Minibinder design against transcription elongation factor GreAB

The target was the transcription elongation factor GreAB from Burkholderiales, possibly a single domain of the protein.

Target sequence: MSTDPSGERLLTELDHVRLNRLLGRHHQPDLDEVLAQTAVVASHEVTADTVTMNSRVEVSELASGRRQILTLCYPQDADPAQARISVLSPAGAALIGRRAGSLVTWQQPGGQVARVHLLRILFQPEASGDYLA

The site centred on a target helix carrying both nonpolar and charged side chains, with neighbouring helices and loops around it. The binder was a 63-residue miniprotein with three helices.

Starting design: SEAEELRNPGSPEFLRDMFETLIRLAERRLRAEGVTDEAEIARLGLEEGERRFPDFLRELEEQ

Computed backbone of the complex, before any changes:
């Protein structure tokens, strides 16, 4: 049995309560599963290599090698033109709580599977919030 | 707005939801540890929520 698989996720207590409130008004089965299974820590205990809400991350598409920078956000703040993706999207639900270095996959509309390497966290509010006012 | 409600940690509603979330997380842990008595799970979950909630409030105040 795996004692700590690399695909395991981590959420802050604050993100967990906020996501749970969000799911009271929206239907996203993948995120429901994340909330049911994911380890939860205080915000000051989350590791800096974890994708949290409002984190900015760099990913590399496995098939093409194309790199892009994404910000994970709540739905009202989503803006595809600025690469701000909703946590309710398939990509957002797949990324939340993952660590840098992970391979992340999700099913796109139309049935195709997206695969990316989560290369690094460029900004995490918990690690950087005091400095980025 | 929905986003404002989600990110309003000072509201009574948010604080109640946080308290309930701490209880449910404790209950989940108790079930994972093999506890099966639902009355005991509820009692211990509430105790843990009560223990953790002041720490959460202190974190909010220290920001």

All structures and effects on binding came from a prediction model's assessment of the interface, and none was measured. In each round, a script made one mutation in the template, meaning the best design so far.

At the start, binder helix 2 lay along the target helix, covering L14, V17 and their neighbours. Binder helix 1 met target R18, R21, Y74 and Q76, and helix 3 reached target E13 and H44.

Round 1. The takeaway for L6→T was that predicted binding deteriorated. In helix 1, binder L6 had rested against target R21, and the variant could not be placed reliably on the target. Threonine is shorter, more polar and less comfortable in a helix, so it may have covered the arginine's nonpolar stem poorly. The starting design remained the template.

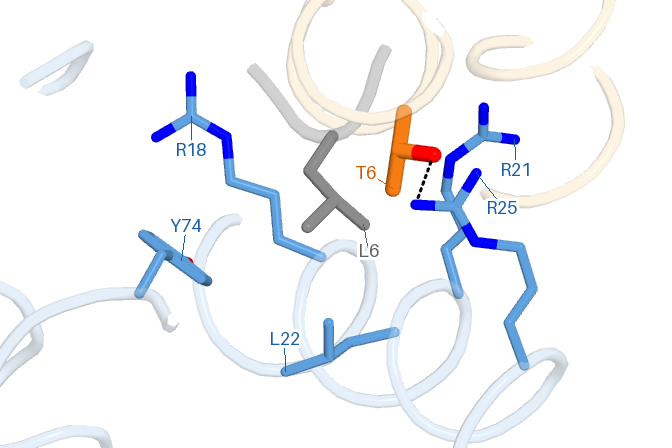
L6→T near target R18, R21 and Y74, with the old side chain in gray, the new one in orange and target residues in blue. Only one of the repeated predictions is pictured each time, with dashes for its possible hydrogen bonds; the text goes by what most predictions agree on, which may be fewer bonds.

Round 2. By the model's reckoning, F14→Y made a weaker binder than the template. Binder F14, in helix 2, had nestled among target L14, V17, R18 and R21, whereas the variant's position was uncertain. Tyrosine adds a hydroxyl, which may have lacked room or a hydrogen-bond partner among these carbon surfaces. Phenylalanine stayed.

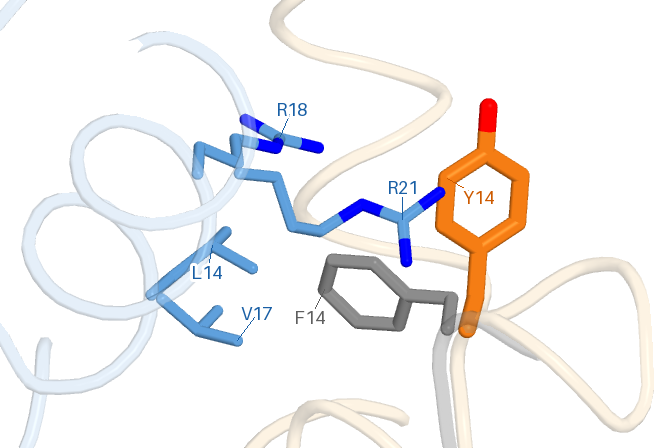
F14→Y laid onto the earlier design's pose, with target L14, V17, R18 and R21.

Round 3. P9→I was annotated as probably a far better binder. In the loop after helix 1, binder P9 had only grazed target R18, while isoleucine lay against target L132, pairing two hydrophobic side chains.

Elsewhere, binder E2 gained contact with target L22, and binder L6 with target R18 and Y74. Binder D17 lost its nonpolar contact with target R21 but kept the salt bridge, and binder E59 no longer sat near the like charge of target E13. Removing the rigid proline may have let the binder settle differently. This variant became the template.

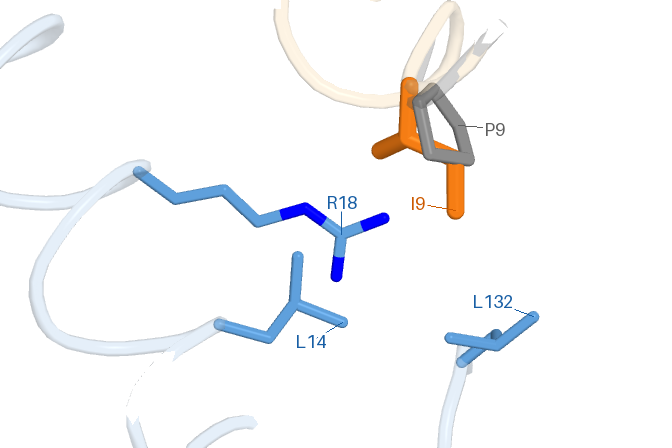
P9→I with target L14, R18 and L132.

Round 4. The computed verdict on E59→M was beneficial. Binder E59, in helix 3, by now leaned on target Y131, and methionine kept that contact. A flexible, uncharged side chain plausibly suited the aromatic ring better than a carboxylate, which is costly to shield from water. Binder I9 and F56 also gained contact with target L14, and binder L60 with target L132. The mutation was carried forward.

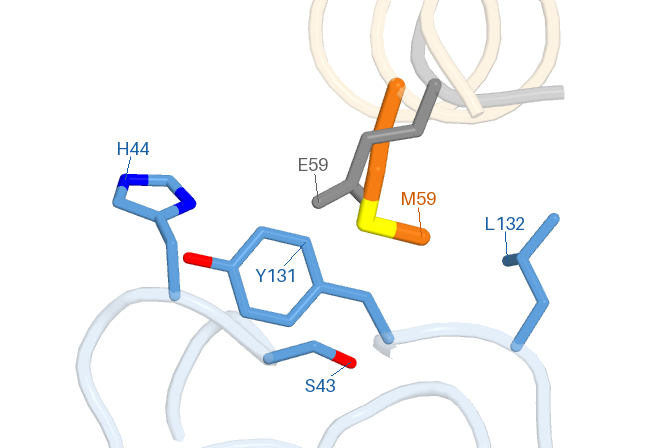
E59→M with target S43, H44, Y131 and L132.

Round 5. E2→K in the binder likely bound far more poorly than the template. Near the start of helix 1, binder E2 had touched target L22 and hydrogen-bonded to target H26. With lysine, the model found no dependable arrangement. The charge reversal removed a hydrogen-bond acceptor and may have brought repulsion from nearby target R25. It was discarded.

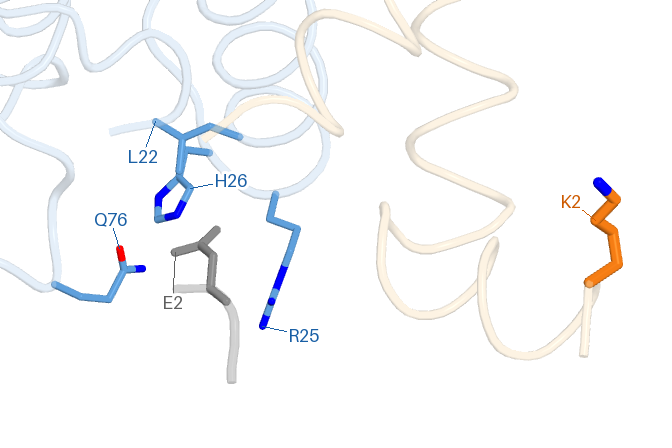
E2→K laid onto the earlier design's pose, with target L22, R25 and H26.

Round 6. For E2→H, the takeaway was a steep fall in predicted binding. The glutamate's contacts with target L22 and H26 again gave way to an uncertain placement. Histidine is mostly neutral, which suggested that losing the glutamate mattered even without a full charge reversal. The template was unchanged.

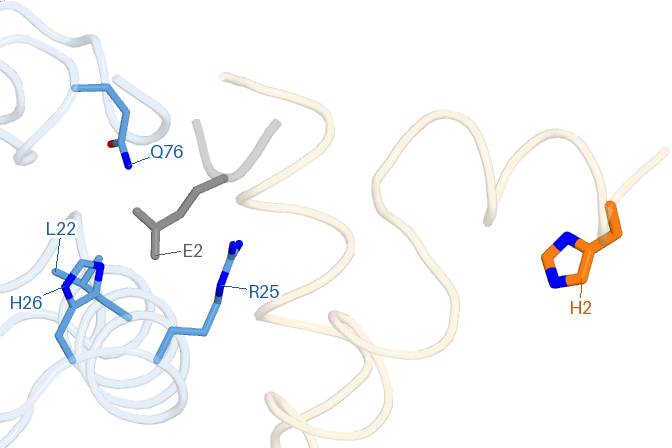
E2→H laid onto the earlier design's pose, with target L22, R25 and H26.

Round 7. The model reckoned F14→W a much weaker binder than the template. Phenylalanine had fitted between target L14, V17, R18 and R21, but the tryptophan variant had no trustworthy docked position. Both larger aromatics had now fared worse, consistent with limited space here. The mutation was dropped.

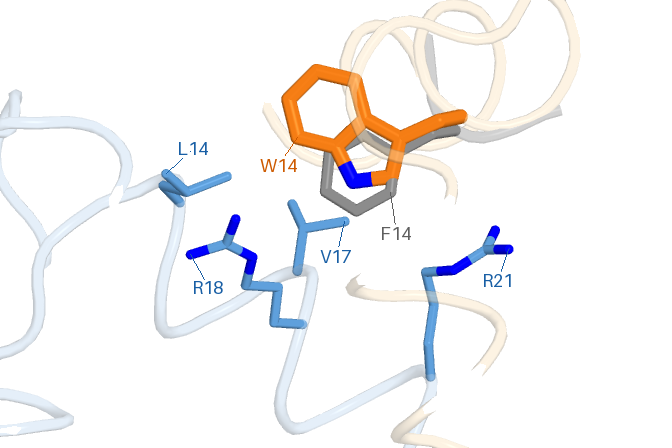
F14→W laid onto the earlier design's pose, with target L14, V17, R18 and R21.

Round 8. M59→Y was marked as probably a far worse binder. Binder M59 had lain against target Y131, and the variant's placement was too uncertain to assign contacts. Two aromatic rings can stack, but a bulky, rigid tyrosine may not have fitted where the slimmer glutamate and methionine had. Methionine was retained.

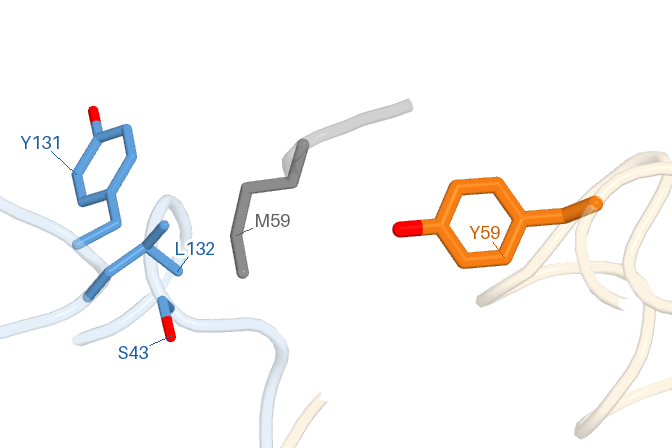
M59→Y laid onto the earlier design's pose, with target S43, Y131 and L132.

Round 9. The predicted verdict on E2→S was strongly detrimental. Serine lost the contact with target L22 and the hydrogen bond to H26, and only brushed target R25 and Q76. With a basic, an aromatic and a small polar replacement all faring badly, the position seemed to need glutamate's combination of reach and negative charge. Binder E2 stayed.

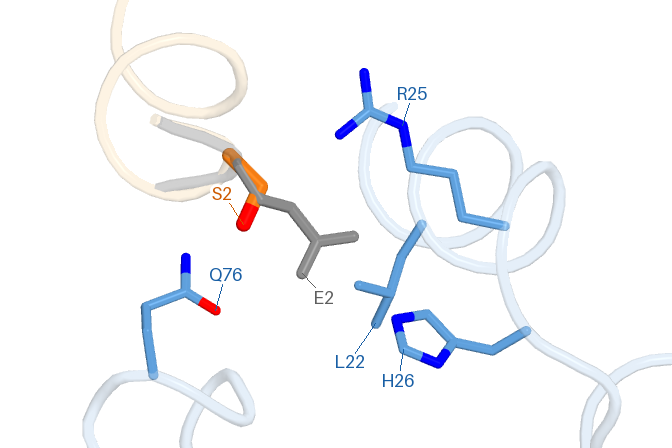
E2→S with target L22, R25, H26 and Q76.

Round 10. With D17→G, the binder was likely far poorer than the template. Binder D17, in helix 2, had formed a salt bridge with target R21, and the glycine variant could not be positioned with any certainty. Glycine both removes the charge and tends to loosen helices, and this round could not separate the two effects. It was not kept.

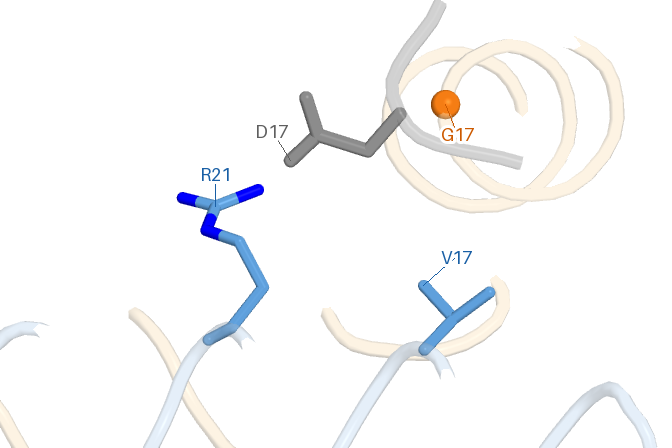
D17→G with target V17 and R21.

Round 11. The takeaway for P54→A was that predicted binding improved. Neither residue at this helix 3 position made a lasting contact with the target, and binder I9 lost its contact with target L14, so the contacts did not explain the gain. Alanine favors helices and restores the backbone NH that proline lacks, which may have steadied helix 3. The variant became the template.

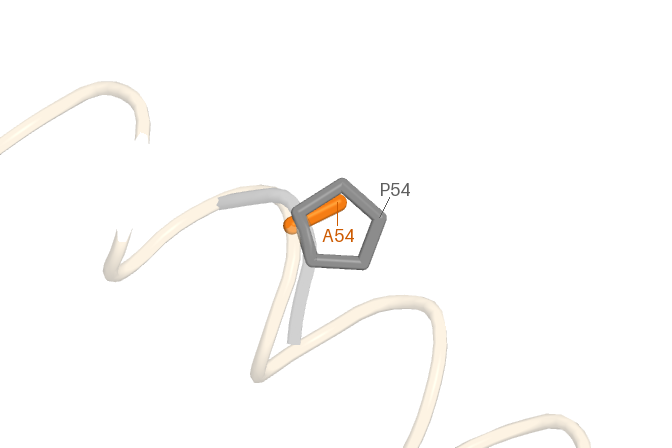
P54→A, with no target residue close enough to be drawn.

Round 12. By the model's estimate, R52→L bound much more weakly than the template. Binder R52, in helix 3, had formed a salt bridge with target E13, which leucine scarcely reached. A new hydrogen bond from binder R29 to the backbone of target V40 apparently could not make up for the lost charge pair. Arginine stayed.

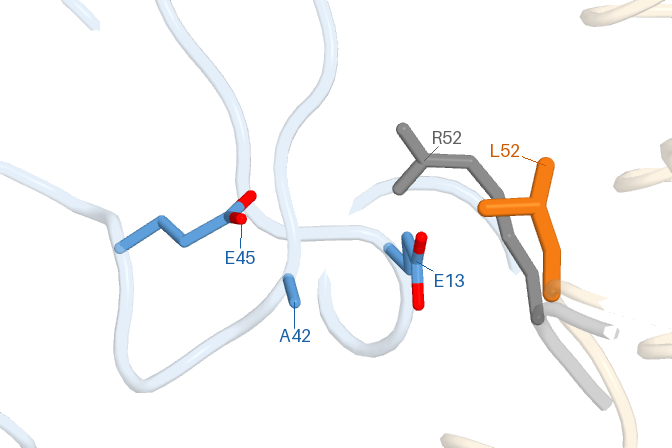
R52→L with target E13, A42 and E45.

Round 13. F14→H was noted as probably a worse binder. Histidine kept phenylalanine's contacts with target V17 and R21 but lost those with target L14 and R18, although binder I9 regained target L14. The smaller, more polar ring seemed to fill the space incompletely. Together with tyrosine and tryptophan, it pointed to a need for a nonpolar ring of phenylalanine's size, and F14 was kept.

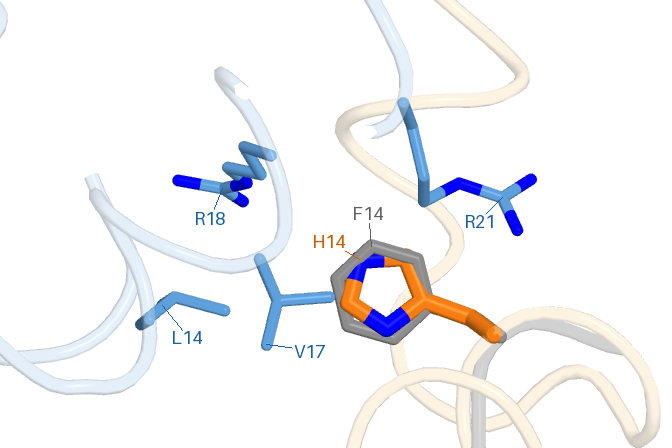
F14→H with target L14, V17, R18 and R21.

Round 14. The model's verdict on M18→L was detrimental to binding. Binder M18, in helix 2, had spanned target E13, L14 and V17, whereas leucine met only V17. Both are hydrophobic, so the difference probably lay in methionine's longer, unbranched shape. The template stood.

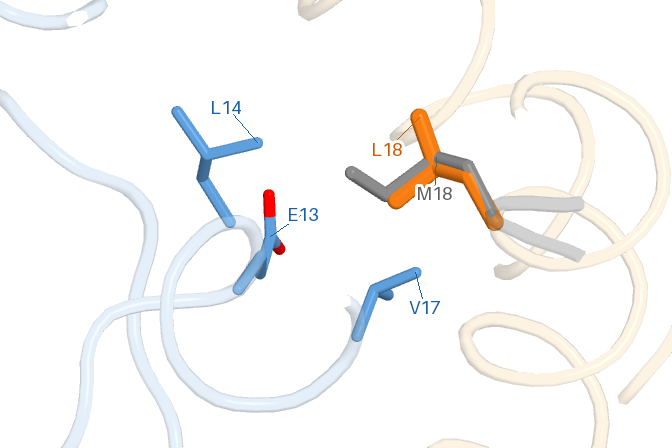
M18→L with target E13, L14 and V17.

Round 15. L22→Y in the binder was expected to bind far worse than the template. Binder L22, in helix 2, had rested on target E13, and tyrosine kept that contact while adding a hydrogen bond. The backbone of binder A3 also gained a hydrogen bond to target Q76, but binder Q63 lost its bond to the backbone of target Y131. The larger ring may have shifted the binder at a cost that outweighed the new bonds. Leucine was retained.

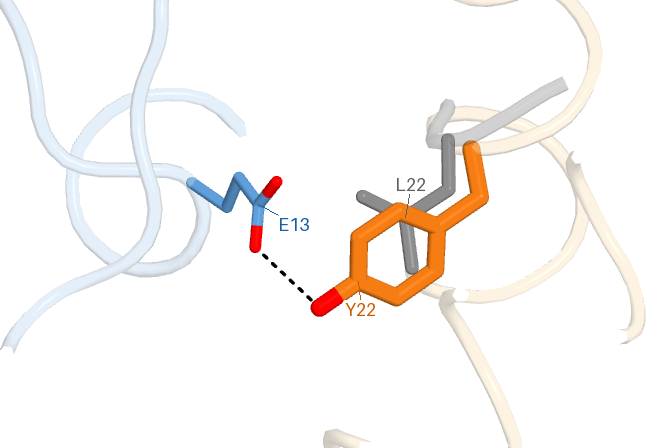
L22→Y with target E13.

Round 16. The takeaway for F56→K was a large drop in predicted binding. Binder F56, in helix 3, had covered target L14, while lysine instead lay against target E13 and formed a salt bridge with it. Binder S1 and the A3 backbone gained hydrogen bonds to target Q76, and binder R7 paired with target D77.

At the other end, binder Q63 lost its hydrogen bonds to the backbone of target G129 and Y131, along with its contact with the Y131 residue as a whole. The added polar contacts apparently replaced neither this anchor nor the hydrophobic cover on target L14. The mutation was discarded.

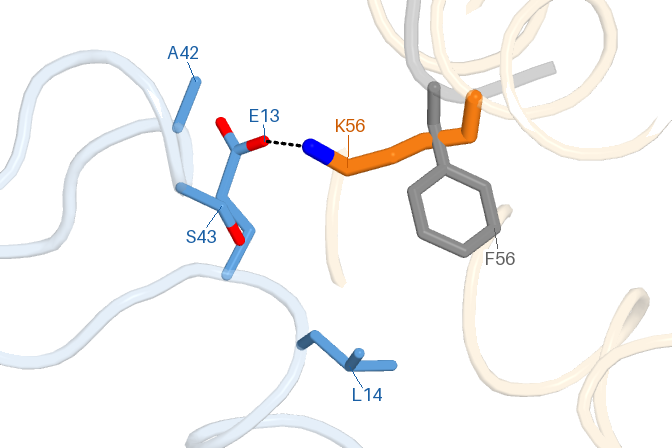
F56→K with target E13, L14, A42 and S43.

The best design overall was the template from round 11, carrying P9→I, E59→M and P54→A. Its predicted binding was far better than that of the start, and the model was confident in its interface.

Final design: SEAEELRNIGSPEFLRDMFETLIRLAERRLRAEGVTDEAEIARLGLEEGERRFADFLRMLEEQ

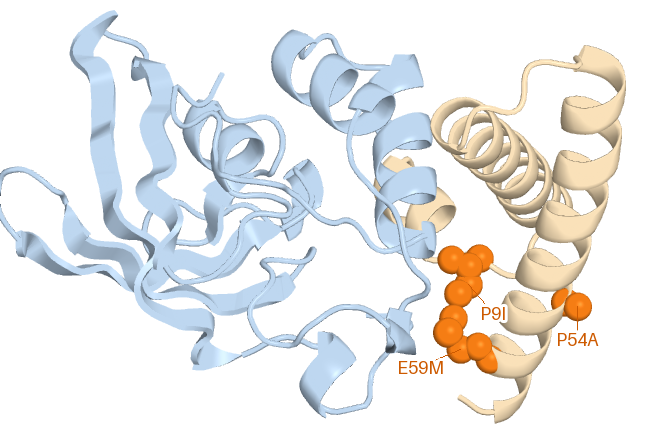
The whole final complex, with the target in pale blue, the binder in pale orange and the side chains that differ from the start as orange spheres.

For this target, the predictions favored a closely fitted hydrophobic centre. Binder F14, M18 and F56 covered the patch around target L14 and V17, with phenylalanine preferred over the other rings at 14 and methionine over leucine at 18. Leucine was the better choice at binder positions 6 and 22. Binder I9, M59 and L60 supplied nonpolar side chains to target Y131 and L132.

Around that centre, the predictions favored an acid at binder 2 for target H26, an acid at binder 17 for target R21, and arginine at binder 52 for target E13. Binder E5 also paired with target R25, and binder R28 and Q63 hydrogen-bonded to the target backbone, though these three were never varied.

The predictions argued against proline at binder 9 and 54, glycine at 17, and larger rings at 14, 22 and 59. They also disfavored giving up a well-fitted nonpolar side chain for an extra hydrogen bond or salt bridge.